Our target was Kbp, a bacterial potassium binding protein, and our binder was a nanobody.

The target sequence: MKGLGLSIDGLSVSYNSQTDLATVRGQVQSQADKEKIVLAIGNVDHVAQVDDQMTVATPEPESKFYTVKSGDNLSKISKEYYGDPNQYNKIFEANRPLLKNADDIFPGQVLRIPA

The starting nanobody: QVQLVESGGGSVQAGGSLRLSCAASGSTYSINSMAWFRQAPGKGREGVAVIGVRTYYADAVKGRFTISQDNAKNTLYLQMNSLKPEDTAMYYCAASRLLFFKSLKILESQVNYWGQGTQVTVSS

This is the structural model for those sequences.
Amino acid sequence: MKGLGLSIDGLSVSYNSQTDLATVRGQVQSQADKEKIVLAIGNVDHVAQVDDQMTVATPEPESKFYTVKSGDNLSKISKEYYGDPNQYNKIFEANRPLLKNADDIFPGQVLRIPA
Amino acid sequence: QVQLVESGGGSVQAGGSLRLSCAASGSTYSINSMAWFRQAPGKGREGVAVIGVRTYYADAVKGRFTISQDNAKNTLYLQMNSLKPEDTAMYYCAASRLLFFKSLKILESQVNYWGQGTQVTVSS
């Protein structure tokens, strides 16, 4: 379990080193928490794929996922997804605590883009 | 239970374009990636493009094909430009529960749901 500061009871994570597949099971309280946990696991160096078997106590709309490219910043991503570069903070807040600063994104990093 | 239905196939001359569509219905909440596969006569089924967390294309189609998905997540598309006779195949829509983070390959065994296929024929 990664130390990302999320308090999640009843979760189990298994990892298959032959397929680089992480499987996560259990119940989380919100869709946002589910997505944050999946991103945290998927960003671990050896994890190539995630089998997300978690359930959500309160169903909510899913976010889109975006892989950061060289030259990206949150404002450019915000313009692409929302048509407005000034909504970048919505993306930043959706990816806390994985992102500490809005400027600290790196190529290959996967972010969730809330509706 | 997810159902996938492809459309948009047909015959076209080399250099032409086609746009394939795949309509997804049913319990689509568990779908985390979608892909196009193709199978030419007498050959194995091969991955063409995948969209999900990452987008990946087979080398043979890079720069010519574009995979996309509408925001409602009900329809997957494959825009096929500069078509060649070797693109002739049955094209299949595929869906998977797996989230692909660092692997751009999609294995046939990782597909949970398949469409029935749509034929694309490219004549010289």

Residues are numbered sequentially along each chain, not by an antibody scheme. Every structure and every shift in binding you will meet was computed, and none was checked by experiment.

At the start, most contacts came from the nanobody's CDR3. Its L98 and F100 rested on D51 and Q49 in a target strand, while its L99 paired backbones with V50 and touched V38 and F65. Its F101 lay against V50 and the target's helical V38, L39 and G42, and its K102 hydrogen-bonded to the nearby backbone. From CDR2, V53 covered the target's F65 and V110.

A script chose replacements, applying each step to the best design so far, which I'll call the template.

## Step 1: I31H

We begin in CDR1 with I31H, whose predicted effect on binding was strongly favorable. The isoleucine had made no lasting contact. Histidine lay against the target's E35, E62 and F65 and hydrogen-bonded to the backbone of S63, though the binder's L99 left F65. A polar ring plausibly suited this partly acidic, partly aromatic patch. This became the template.

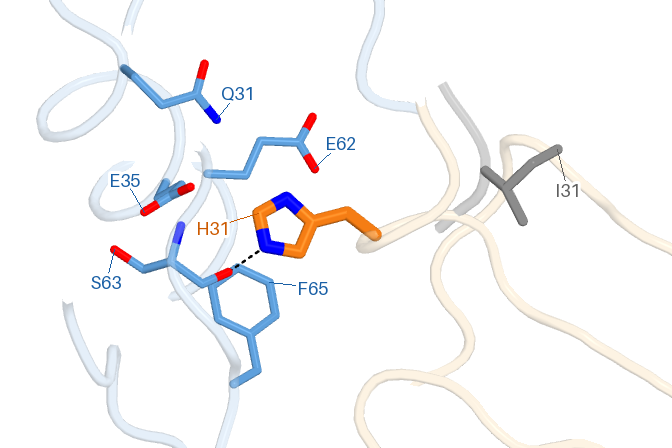
I31H near the target's E35, E62, S63 and F65, with the old binder overlaid on the new pose, the old side chain gray, the new one orange and target residues blue. The close-ups each come from a single predicted structure, whose polar contacts are dashed; the description keeps to bonds found in a majority of the models.

## Step 2: Y29K, S103R, L107K, Q110N

Under Y29K, S103R, L107K and Q110N, predicted binding was better. Where serine had only grazed the target's A48, R103 formed a salt bridge with D20. K29 brushed the target's E62, K107 found no steady partner, and N110 skimmed Q49 as glutamine had. The binder's R54 lost a hydrogen bond to N43. The salt bridge is a tempting explanation, but it wasn't tested alone. All four replacements were carried forward.

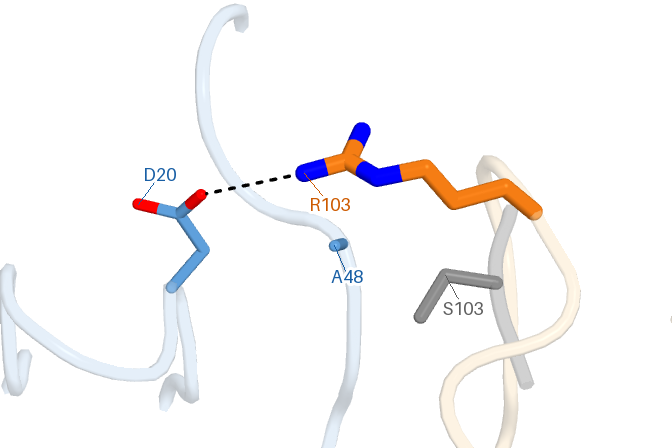
S103R beside the target's D20 and A48.

## Step 3: H31I, F101V

H31I with F101V left the binder's modelled hold far looser than the template's. No reliable pose emerged, so we can only say what was removed: the histidine from step 1, and the ring lying on the target's V38, L39, G42 and V50. The template stayed.

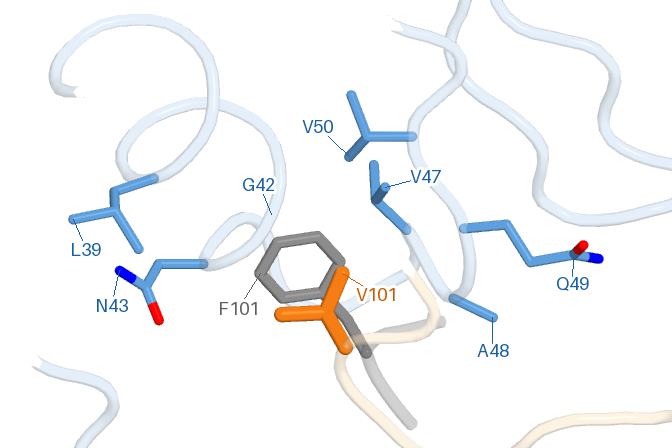
F101V with target residues including L39, G42, A48 and V50.

## Step 4: H31F, R97Y

The next change was H31F with R97Y, and the computed hold was much looser. F31 kept none of histidine's contacts, and Y97 gave up arginine's salt bridge to the target's D51. The binder's S30 also lost its hydrogen bonds to E62, while L99 gained packing on V50 and F65. Uncharged aromatics seemed poor partners for these acidic sites, and neither was kept.

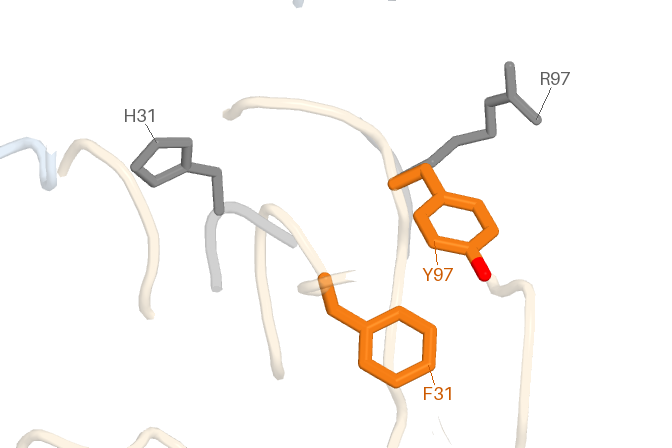
H31F and R97Y, with the old binder overlaid on the new pose and no target residue near enough to draw.

## Step 5: V53E, R54K

For this binder, V53E with R54K was predicted to hinder binding severely. Valine had covered the target's F65 and V110 and bonded through its backbone to T67, whereas glutamate hardly reached them. Lysine lost arginine's hydrogen bond to the G108 backbone and its contact with V110. A charge on that nonpolar patch may have been costly, though the lysine could share the blame.

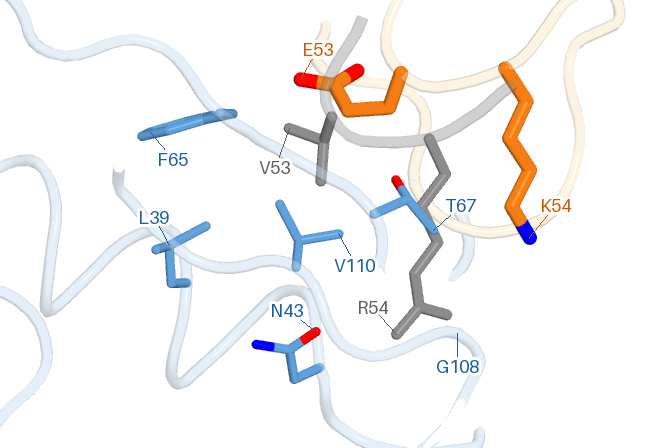
V53E and R54K near the target's F65, T67, G108 and V110.

## Step 6: L99Y, F100I

L99Y with F100I likely favored complex formation. In the template, L99 offered only its backbone bond to the target's V50. Tyrosine kept that bond and reached V38, D52 and F65, perhaps because a ring with a polar tip suits such mixed surroundings. I100 sat on Q49 as phenylalanine had. Elsewhere, the binder's R103 gained a bond to the H46 backbone, while CDR1 lost contacts with E35 and E62. The pair joined the template.

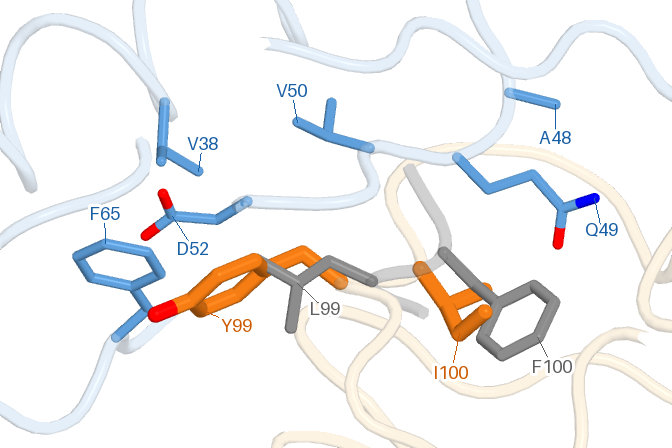
L99Y and F100I with the target's V38, Q49, V50, D52 and F65.

## Step 7: L98F, F101P

Then came L98F with F101P, computed to be highly unfavorable for binding. F98 retained leucine's contacts with the target's L21, Q49 and D51. Proline, however, touched only G42 and, lacking an amide hydrogen, lost the backbone bond to A48. The pose shifted, and the binder's K102 lost its own bond to A48. Proline was the likelier culprit.

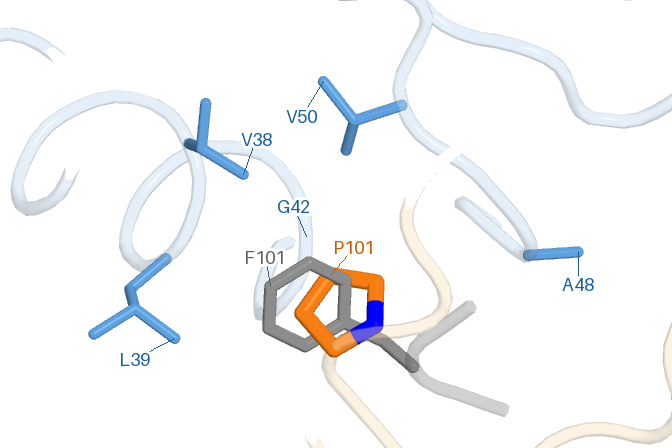
F101P with the target's V38, L39, G42, A48 and V50.

## Step 8: R54L

With R54L alone, binding was predicted to be worse. Leucine still rested on the target's T67 but could not reproduce arginine's hydrogen bond to the G108 backbone, and the binder's R97 stopped packing on D51. Arginine's polar end apparently mattered, and it stayed.

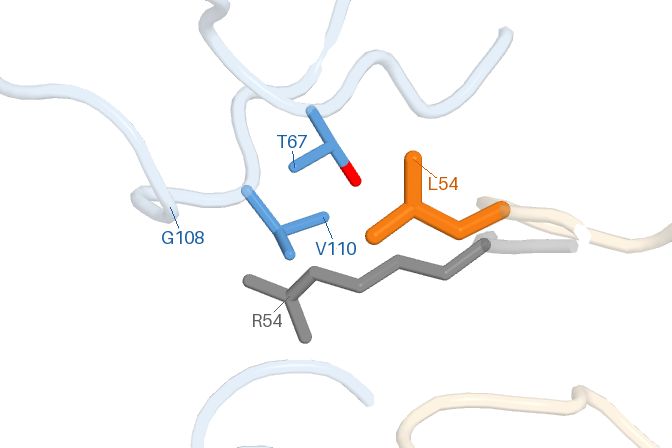
R54L beside the target's T67, G108 and V110.

## Step 9: R97F, L98G, I100M, R103Y

Together, R97F, L98G, I100M and R103Y loosened the predicted hold greatly. Removing the arginines broke their salt bridges to the target's D51 and D20, and the binder's K105 lost its bridge to D20 too. Glycine gave up L21 and scarcely met the strand, while M100 still lay on Q49. We can't apportion these losses.

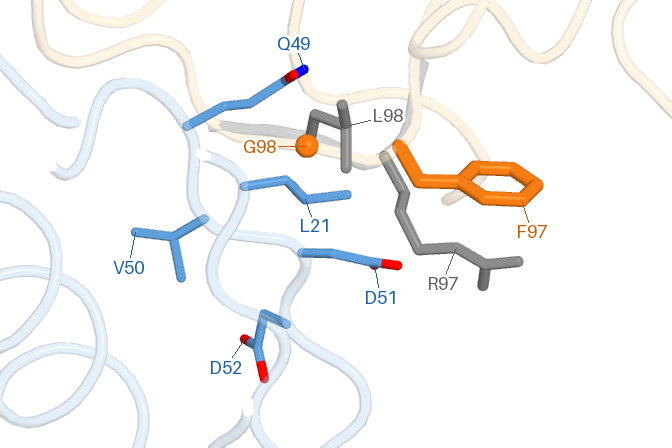
L98G and R97F near the target's L21, Q49, V50, D51 and D52.

## Step 10: F101Q

Here the replacement was F101Q, and the modelled hold became far looser. Glutamine kept the backbone bond to the target's A48, still touched G42 and V50, and even hydrogen-bonded to the V38 backbone. But the packing on V38 and L39 was gone, suggesting that a polar bond could not make up for the ring's nonpolar coverage.

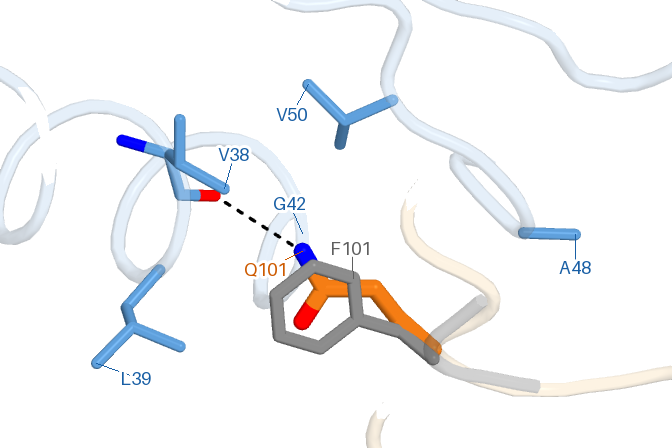
F101Q against the target's V38, L39, G42, A48 and V50.

## Step 11: R54T, L98F, Y99Q, R103P

R54T, L98F, Y99Q and R103P were expected to hinder binding badly. T54 lost the bond to the target's G108, F98 came away from Q49, Q99 kept only its backbone pairing with V50, and P103 gave up D20, H46 and A48. Renewed CDR1 contacts with E62 and F65 evidently did not compensate.

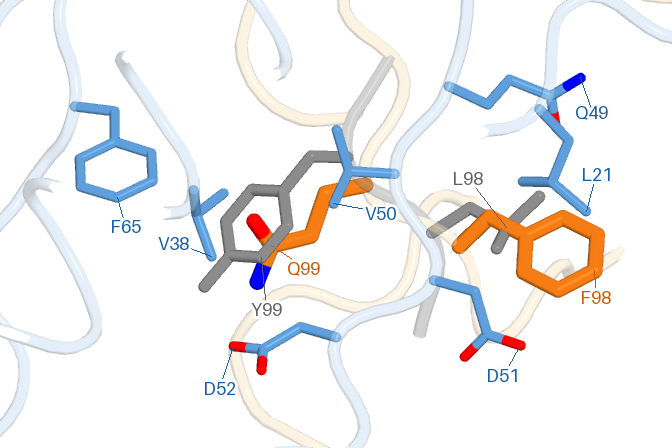
Y99Q and L98F with target residues including L21, V38, V50, D51 and F65.

## Step 12: R54L, S96T

R54L with S96T was predicted to disfavor complex formation. Neither serine nor threonine at 96 held a steady contact, and leucine again lacked the bond to the target's G108. The resemblance to step 8 pointed to the missing arginine.

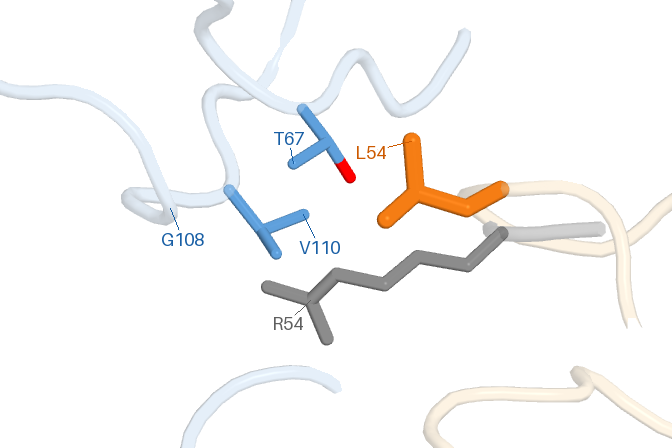
R54L with the target's T67, G108 and V110.

## Step 13: K107S

For K107S, the computed effect on binding was about neutral. Lysine had only grazed the target's T19, and serine made no lasting contact, so there was probably little to lose. The template kept its lysine.

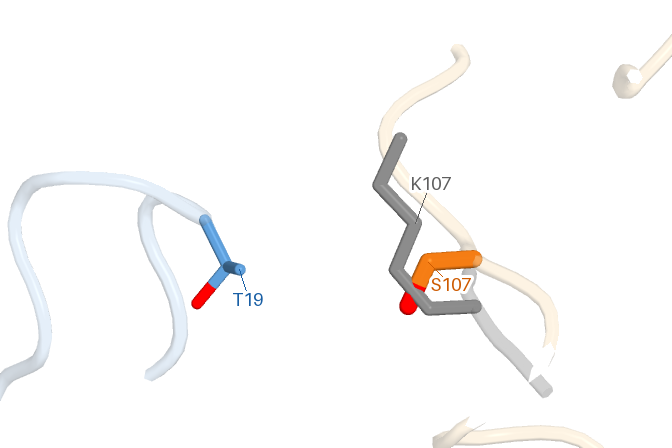
K107S near the target's T19.

## Step 14: N32T, V53N, Y99S, R103N

Under N32T, V53N, Y99S and R103N, modelled binding was much worse, and the pose was too uncertain to read. N32 had had no steady partner, but the other replacements removed side chains that had covered the target's V38, F65 and V110 or bridged to D20.

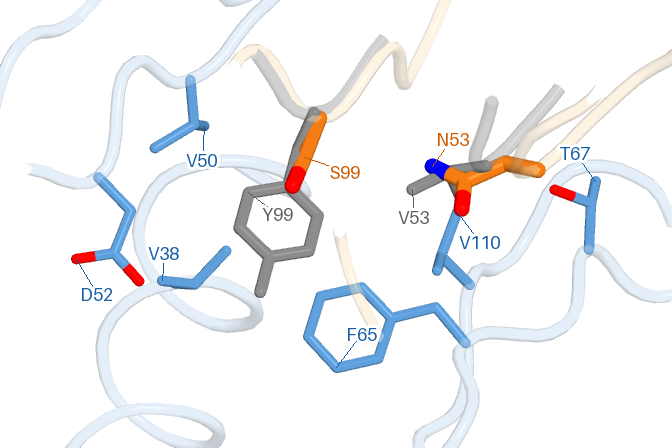
Y99S and V53N with the target's V38, V50, D52, F65, T67 and V110.

## Step 15: L98K

L98K left the predicted hold far looser than the template's. Lysine still touched the target's L21 and D51 but lost Q49, and the binder's R97, R103 and I106 each lost a contact. You might expect a positive charge to suit D51, yet no salt bridge appeared. Leucine's compact, nonpolar shape seemed the better fit.

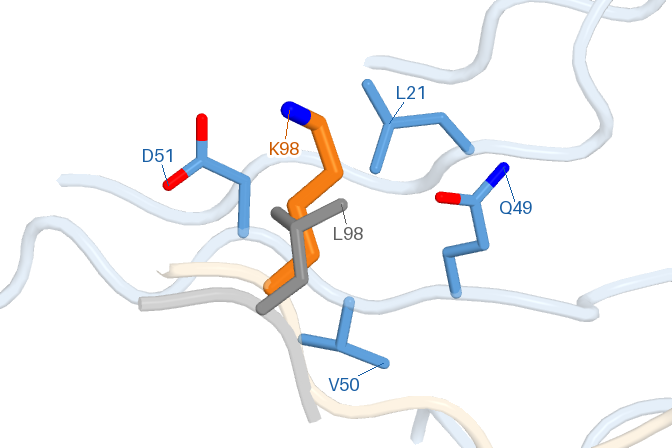
L98K beside the target's L21, Q49, V50 and D51.

## Step 16: F101L

The change F101L loosened the computed hold sharply. Leucine preserved the backbone bond to the target's A48 and contact with G42 and V50 but, like glutamine, no longer packed on V38 and L39. Being hydrophobic was apparently not enough without the ring's reach.

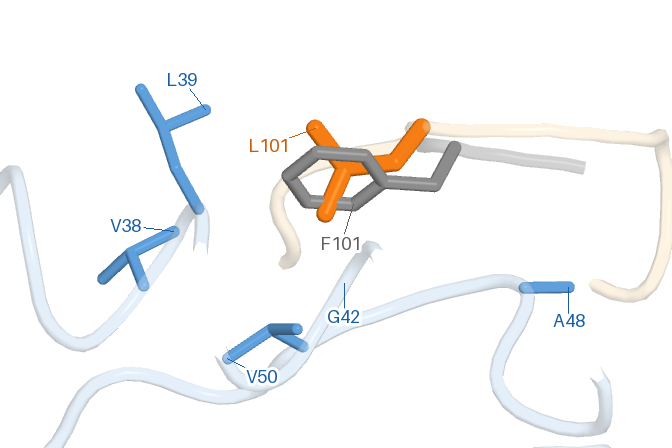
F101L against the target's V38, L39, G42, A48 and V50.

## Step 17: Y99S

For this binder, Y99S was predicted to hinder binding greatly. Serine kept the backbone bond to the target's V50 but lost V38, D52 and F65, and the binder's K105 lost its bond to Q49. Backbone pairing seemed to need a substantial side chain behind it.

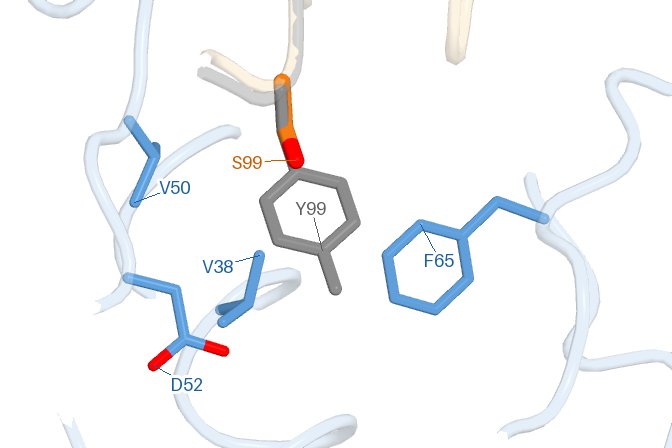
Y99S with the target's V38, V50, D52 and F65.

## What the target wanted

The best design was the template from step 6, carrying Y29K, I31H, L99Y, F100I, S103R, L107K and Q110N. It had a confidently modelled interface and far better predicted binding than the start.

Its sequence: QVQLVESGGGSVQAGGSLRLSCAASGSTKSHNSMAWFRQAPGKGREGVAVIGVRTYYADAVKGRFTISQDNAKNTLYLQMNSLKPEDTAMYYCAASRLYIFKRLKIKESNVNYWGQGTQVTVSS

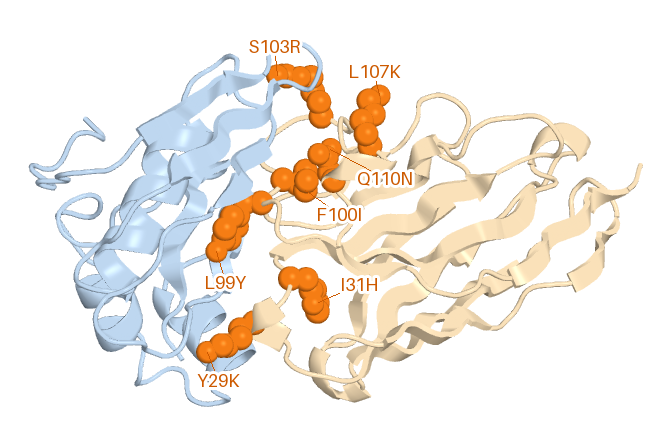
The whole final complex, with the target pale blue, the binder pale orange and side chains that differ from the start as orange spheres.

The predictions favored a CDR3 that paired backbones with the target's A48 and V50 and covered the neighboring nonpolar surface. That meant phenylalanine at binder position 101, reaching V38 and L39, tyrosine at 99, reaching F65, and leucine at 98, on L21 and Q49.

Around that core, they favored arginine at binder position 54, bonded to the G108 backbone, and histidine at 31, although histidine's contacts did not persist in the final model. Valine at 53 and positive charges at 97 and 103, facing the target's D51 and D20, also looked useful, but were only changed alongside other positions. Position 107 appeared tolerant.

Above all, the predictions argued against giving up the ring at 101, shrinking 99 to serine, or putting lysine at 98, even where the backbone pairing survived.